The target was the perlucin-like protein of Crassostrea virginica.

Target sequence: MRTMKTYIAILVGILAIQIAESAQSCKKGWILYDKRCYIFSKSPVPFLDAMSACYDLGAQLLEIRDRFEEKWVDLQCRLRGYTYGVWLGFSDIQTEGQFVSLTDARSVRYANWMAGYPNNLNGAEHCAMYWWSHKGWNDSPCSQKINYACTKPIENNRTC

Starting minibinder: MSLPKFSFKSASEYLRESIKKAFDKHSDSDDDEKSSKVVKEAMDLFRRLMRRMRRRGVDPETAQEINRQLIVLLFKLLIEQRRKAKQ

Backbone model:
């Protein structure tokens, strides 16, 4: 019927608009999770190089903010076969053992440290990382080569 | 050796020069060890600067705001100098 064809055309048009908006959510090579785009490294690097790589992409080093994001990150590490996990954009620079976001220097609200961590072993400076096989956070030497993820808000904000 | 007066401008200048010196000091280290040593040295330097601020009687609210800005600046400076060292 003509009314049915008009309905189908409208639905197809609505779907096309939704698909276009989803395709503009993240650049090629980035994956969407919870209104953010993420990219996971192919190679492990020292902490400062991970920060530099994310900065060059206009993004920030991953900061796990809740248990749901952590489970999703864990899956990404497992799917990619990472030896350890990913660096986290946190530091205890102000007070040893008290971590803050490297993006805005505010206190961390969610943390999942492994028992006995952070420990700053042997007085060497340690950086925060998520260790997927142990389901928790560890402090590792900042010179160790560990994979990383960069994240940024979805770029396809509507303009009025 | 003491800063004339505590301000964000004077503290940020001090951090910039100190981080540059830290990278130059470890220029002969291999890249992996250099990154770790410079990060550690920068963190130690920052903690010393914070202790000086408290000793000078900077009021707690002003100190907290300066501290936040300096943390963000410190890591931007570390990235900047790391990129220069790789050129």
């Amino acid at each position: 019927m003509r009314t049915m064809k008009t309905y189908i055309a409208i639905l197809v048009g609505i779907l096309a608009i939704q698909i276009a908006e989803s395709a503009q959510s993240c650049k090629k090579g980035w994956i969407l999770y919870d209104k953010r785009c993420y990219i996971f490294s192919k190679s492990p690097v020292p902490f400062l190089d991970a920060m530099s790589a994310c900065y060059d992409l206009g993004a920030q080093l991953l900061e796990i903010r809740d248990r749901f994001e952590e489970k999703w990150v864990d899956l990404q590490c497992r799917l990619r076969g990472y030896t350890y996990g990913v660096w986290l954009g946190f530091s205890d620079i102000q007070t040893e053992g008290q971590f803050v976001s490297l993006t805005d220097a505010r206190s961390v609200r969610y943390a999942n440290w492994m028992a006995g961590y952070p420990n700053n072993l042997n007085g060497a400076e340690h950086c925060a990382m998520y260790w997927w096989s142990h389901k928790g956070w560890n402090d590792s030497p900042c010179s160790q080569k560990i994979n990383y993820a960069c994240t940024k808000p979805i770029e396809n904000n509507r303009t009025c | 050796m003491s800063l004339p007066k505590f301000s964000f401008k004077s503290a940020s200048e001090y951090l910039r020069e100190s981080i540059k010196k830290a990278f130059d000091k470890h220029s002969d280290s291999d890249d992996d060890e250099k990154s770790s040593k410079v990060v550690k040295e920068a963190m130690d330097l920052f903690r010393r600067l914070m202790r000086r601020m408290r000793r000078r009687g900077v009021d707690p609210e002003t100190a907290q705001e300066i501290n936040r800005q300096l943390i963000v600046l410190l890591f931007k400076l570390l990235i900047e100098q790391r990129r220069k060292a790789k050129q």

All structures and binding outcomes here were computed predictions, not measurements.

The first design changed Arg47 to Leu in the binder's second helix, and its predicted hold on the target was looser than the starting design's. Arg47 had lain against target Ile93 and hydrogen-bonded to the backbone of Asp92 and Ile93. A leucine side chain cannot make those bonds, which may explain why the variant could not be placed reliably.

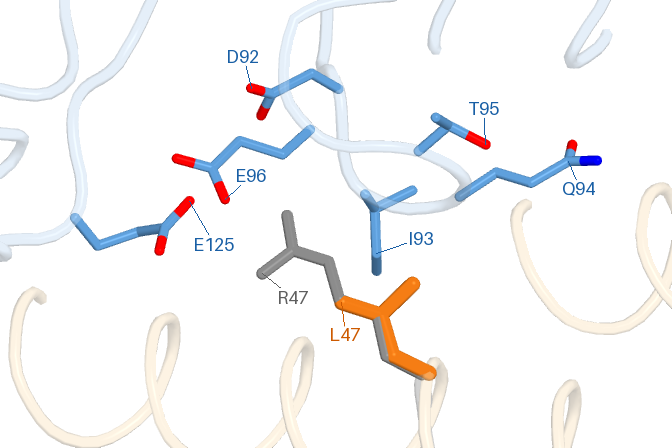
Arg47 to Leu, overlaid on the earlier pose near target Asp92 and Ile93, with the old side chain gray, the new one orange and target residues blue. Here and below, any dashes link polar atoms that lie close in one sampled model; the text follows the consensus of the predictions, so the two can differ.

Changing Arg82 to Gly and Lys86 to Arg in the third helix lowered predicted affinity. Both original residues had formed salt bridges with target Asp49, and Arg82 had also touched Leu48. The new binding arrangement was uncertain. Glycine removes a side chain and tends to destabilize helices, but the two changes could not be judged separately.

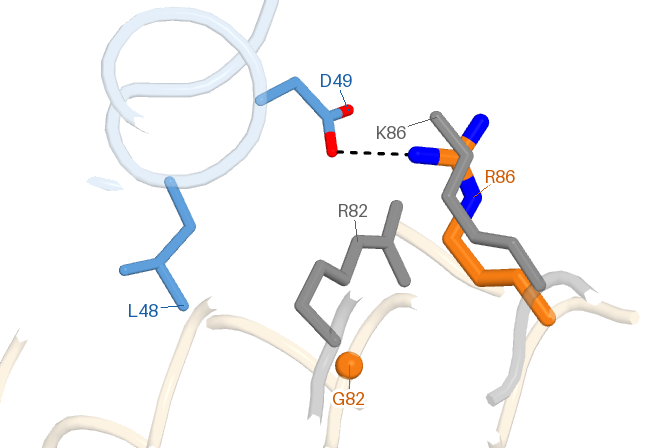
Arg82 to Gly and Lys86 to Arg, near target Leu48 and Asp49.

With Arg47 to Trp and Asn67 to Thr, one would expect weaker binding than from the starting design. Asn67 had only grazed target Gln94. Losing arginine's backbone hydrogen bonds seemed the likelier problem, though the paired changes and an unreliable pose left that open.

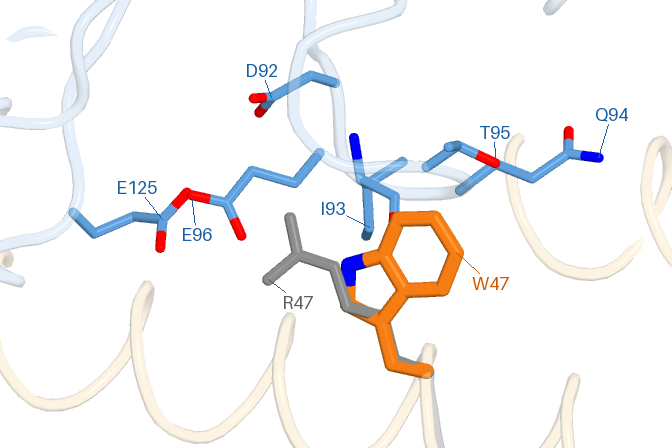
Arg47 to Trp, overlaid on the earlier pose near target Asp92 and Ile93.

Ile79 to Ala, in the third helix, sent predicted binding up. Alanine kept isoleucine's contacts with target Met51, Ser52 and Tyr55 and added a backbone hydrogen bond to Ser52. Binder Phe75 also reached target Phe47 and Ser91, while binder Lys76 met Tyr55. The smaller side chain probably let the two helices sit closer. This became the best design so far.

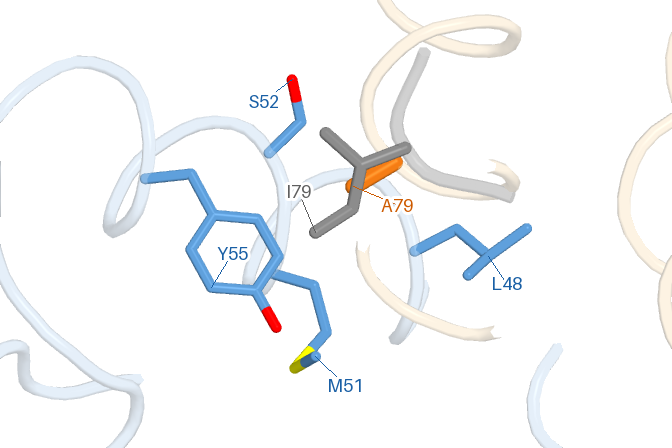
Ile79 to Ala, near target Met51, Ser52 and Tyr55.

When Ile71 was changed to Asp on that background, predicted binding suffered. Isoleucine had rested against target Ile93 and Ala105. Aspartate hydrogen-bonded to Ser91, Gln94 and nearby backbone, but the binder shifted, losing contacts from its Asp32, Val39 and Met43 while its Phe8 gained some. The new bonds apparently did not repay putting a charge in a largely nonpolar spot.

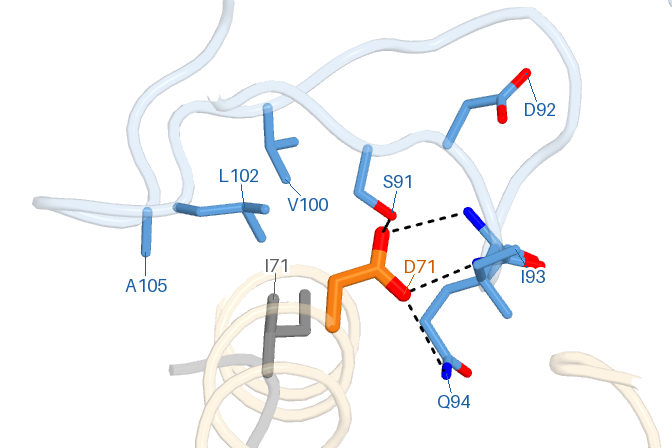
Ile71 to Asp, near target Ser91, Ile93, Gln94 and Ala105.

Leu78 to Phe gave a far looser predicted hold than the best design so far. Leucine had leaned on target Leu48 from the third helix. The variant had no dependable pose, so crowding by the larger, stiffer ring was only a plausible explanation.

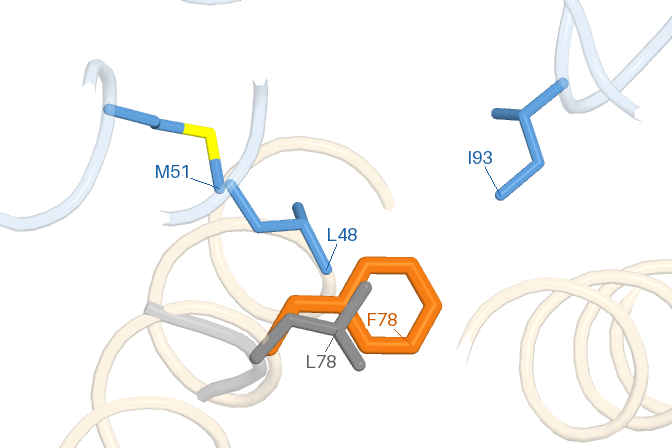
Leu78 to Phe, near target Leu48, Met51 and Ile93.

Changing Phe75 to Glu cut predicted affinity sharply. The ring had nestled among target Phe47, Met51, Ser91 and Leu102, a mostly hydrophobic patch. Burying a carboxylate there would be costly, which likely explains why no convincing complex emerged.

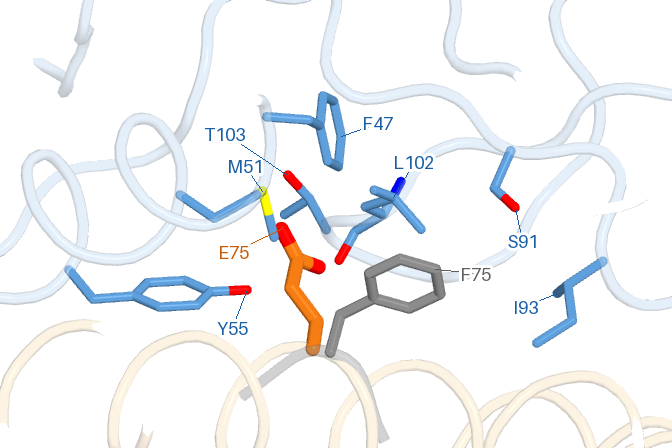
Phe75 to Glu, overlaid on the earlier pose near target Phe47, Met51, Ser91 and Leu102.

The Arg47 to Met variant would be expected to bind far more weakly than the best design so far. In that design Arg47 only brushed target Ile93, and methionine's placement was uncertain, so the contacts did not explain so large a drop. Still, every replacement tried here had removed the positive charge and fared worse.

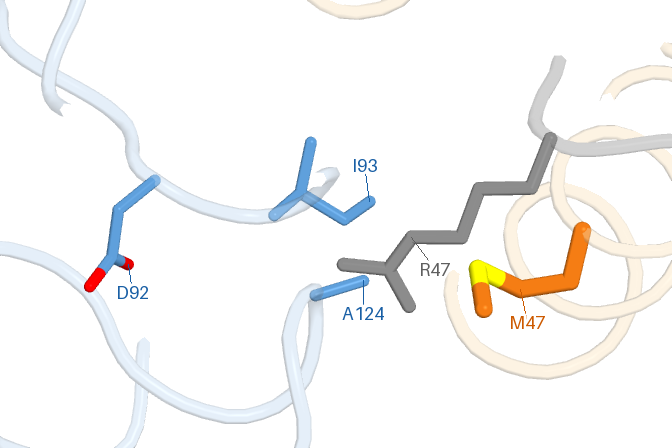
Arg47 to Met, near target Asp92 and Ile93.

Lys40 to Glu together with Arg82 to Asn pushed predicted binding up. In the second helix, Lys40 had made no lasting contact, whereas glutamate touched target Glu125, an unlikely pairing of like charges. Asn82 kept the contact with target Leu48 and traded the Asp49 salt bridge for hydrogen bonds to Asp49 and Ser52. A short polar residue may suit that site, but neither change was tested alone. Both were carried forward in the best design so far.

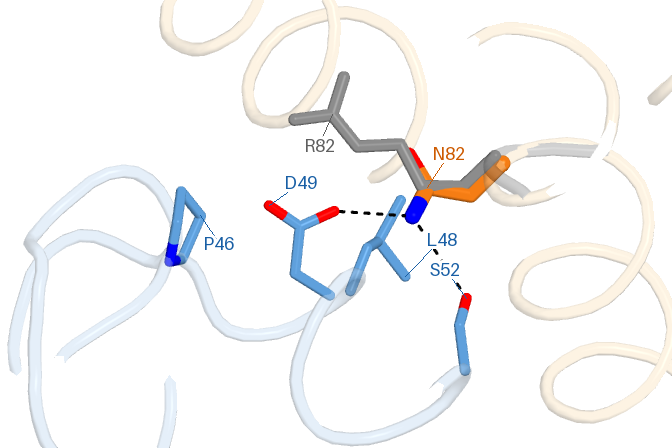
Arg82 to Asn, near target Leu48, Asp49 and Ser52.

With Ile71 to Phe, predicted binding declined. The ring kept isoleucine's contacts with target Ile93 and Ala105 and added Ser91, Gln94, Val100 and Leu102, but binder Arg47 lost its hydrogen bond to the Ile93 backbone. The extra bulk perhaps disturbed the fit against this loop, even though it touched more of it.

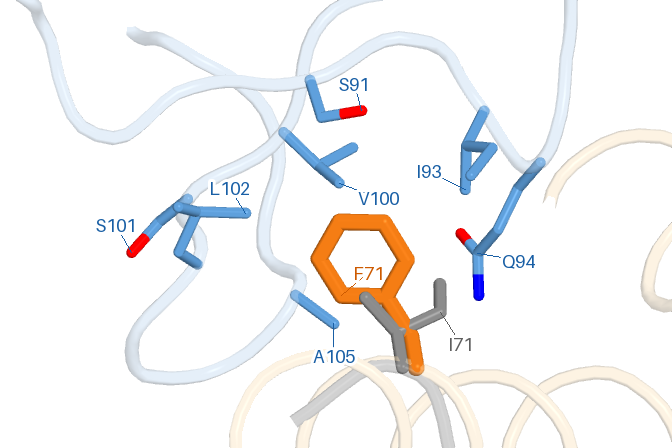
Ile71 to Phe, near target Ile93, Val100, Leu102 and Ala105.

Ala79 to Phe left the modelled hold much looser than that of the best design so far. Alanine had sat snugly against target Met51, Ser52 and Tyr55, while the phenylalanine variant could not be positioned with confidence. Together with the earlier gain from shrinking isoleucine, this suggested very little room here.

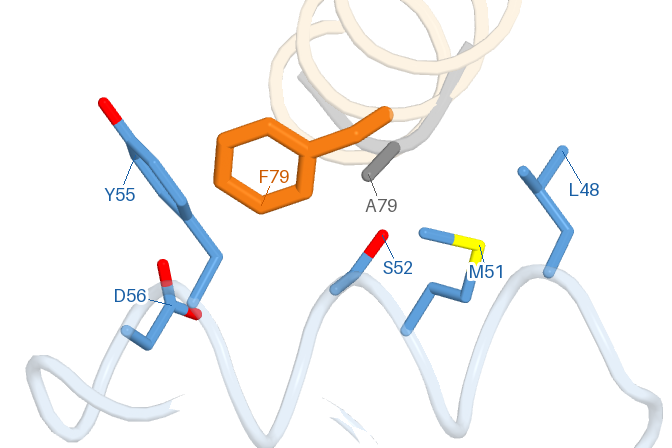
Ala79 to Phe, near target Met51, Ser52 and Tyr55.

Combining Ile71 to Glu with Lys86 to Ser reduced predicted affinity steeply, and the pose became unreliable. One change put a charge where isoleucine had met target Ile93 and Ala105, and the other removed the residue salt-bridged to target Asp49. Either could have contributed.

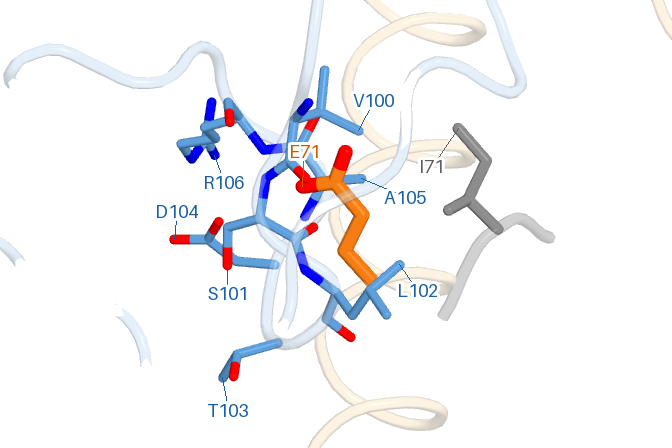
Ile71 to Glu, overlaid on the earlier pose near target Leu102, Asp104 and Ala105.

For Asp32 to Ala, in the second helix, one would expect tighter binding than from the best design so far. Aspartate's salt bridge with target Lys145 gave way to a simple contact with Ser143. Binder Phe23 reached target Leu48 and binder Ser35 hydrogen-bonded to the Phe47 backbone, although binder Met43, Phe75 and Leu78 each lost a contact. The helix seemingly settled into a position worth more than the salt bridge. This became the best design so far.

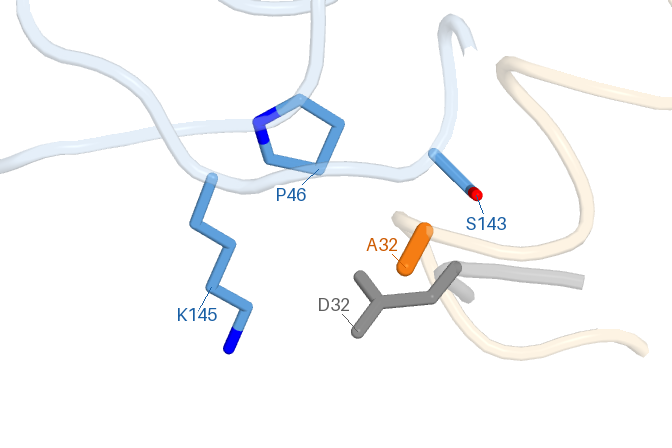
Asp32 to Ala, near target Pro46, Ser143 and Lys145.

Ala32 to Gly plus Phe75 to Leu left predicted binding about level. Glycine only skimmed target Pro46 and Ser143. Leucine retained target Met51 and Leu102 but gave up Ser91 and Ile93. Gains elsewhere, including a salt bridge from binder Arg47 to target Asp92, may have offset the losses. Neither change was kept.

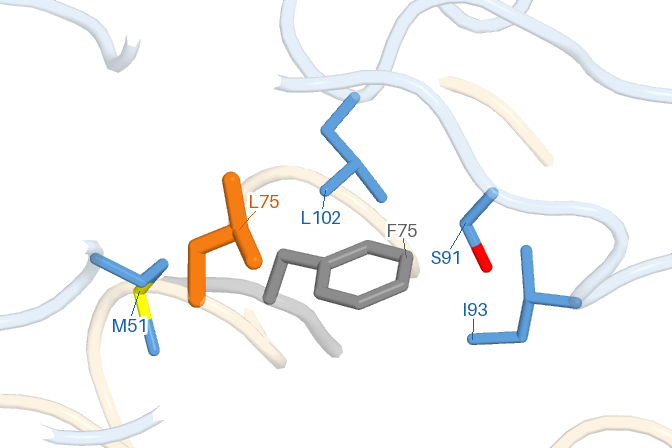
Phe75 to Leu, near target Met51, Ser91, Ile93 and Leu102.

With Phe75 to Trp, predicted binding worsened. Tryptophan kept target Ser91 and Leu102 but exchanged Met51 and Ile93 for Phe47 and Leu48. Binder Phe23 lost its contact with Leu48, and binder Ser35 lost hydrogen bonds to the target backbone. The larger ring probably nudged the neighboring helices out of place.

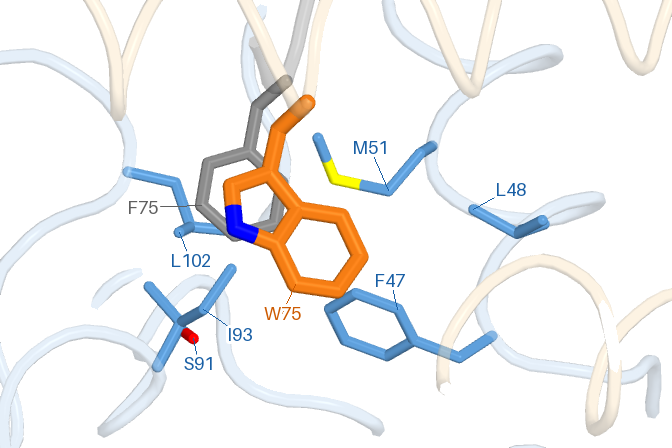
Phe75 to Trp, near target Phe47, Leu48, Met51 and Leu102.

The best design overall carried Asp32 to Ala, Lys40 to Glu, Ile79 to Ala and Arg82 to Asn. It had a confidently modelled interface and was predicted to bind far better than the starting design.

Final sequence: MSLPKFSFKSASEYLRESIKKAFDKHSDSDDAEKSSKVVEEAMDLFRRLMRRMRRRGVDPETAQEINRQLIVLLFKLLAEQNRKAKQ

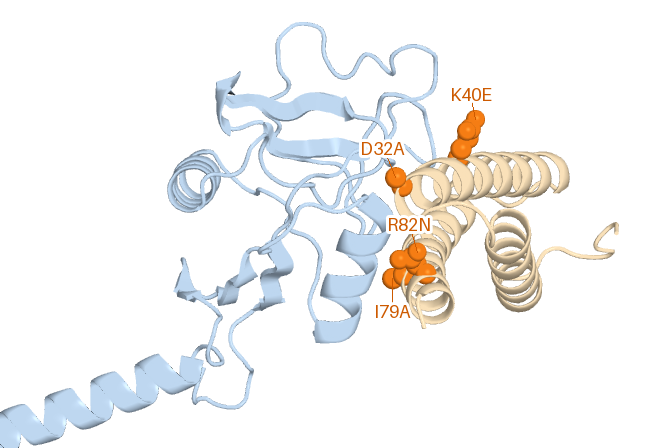
The final complex, with the target pale blue, the binder pale orange and the changed side chains as orange spheres.

The predictions favored a hydrophobic center of moderate bulk, with binder Ile71 against target Ile93 and Ala105, and binder Phe75 against Met51, Ile93 and Leu102. Leucine at 75 was tolerated alongside another change. Binder position 79 did best with a small alanine facing target Met51, Ser52 and Tyr55, and alanine also beat aspartate at 32, beside target Ser143.

Around that center, the predictions favored keeping binder Arg47 near the backbone of target Asp92 and Ile93. They also supported polar partners for the target's acidic helix, with binder Asn82 bonding to Asp49 and Ser52, Lys86 pairing with Asp49, and Arg83 with Asp56, although none of those three was tested alone. They disfavored acidic side chains at binder positions 71 and 75, nonpolar replacements at 47, phenylalanine at 71, 78 or 79, and tryptophan at 75.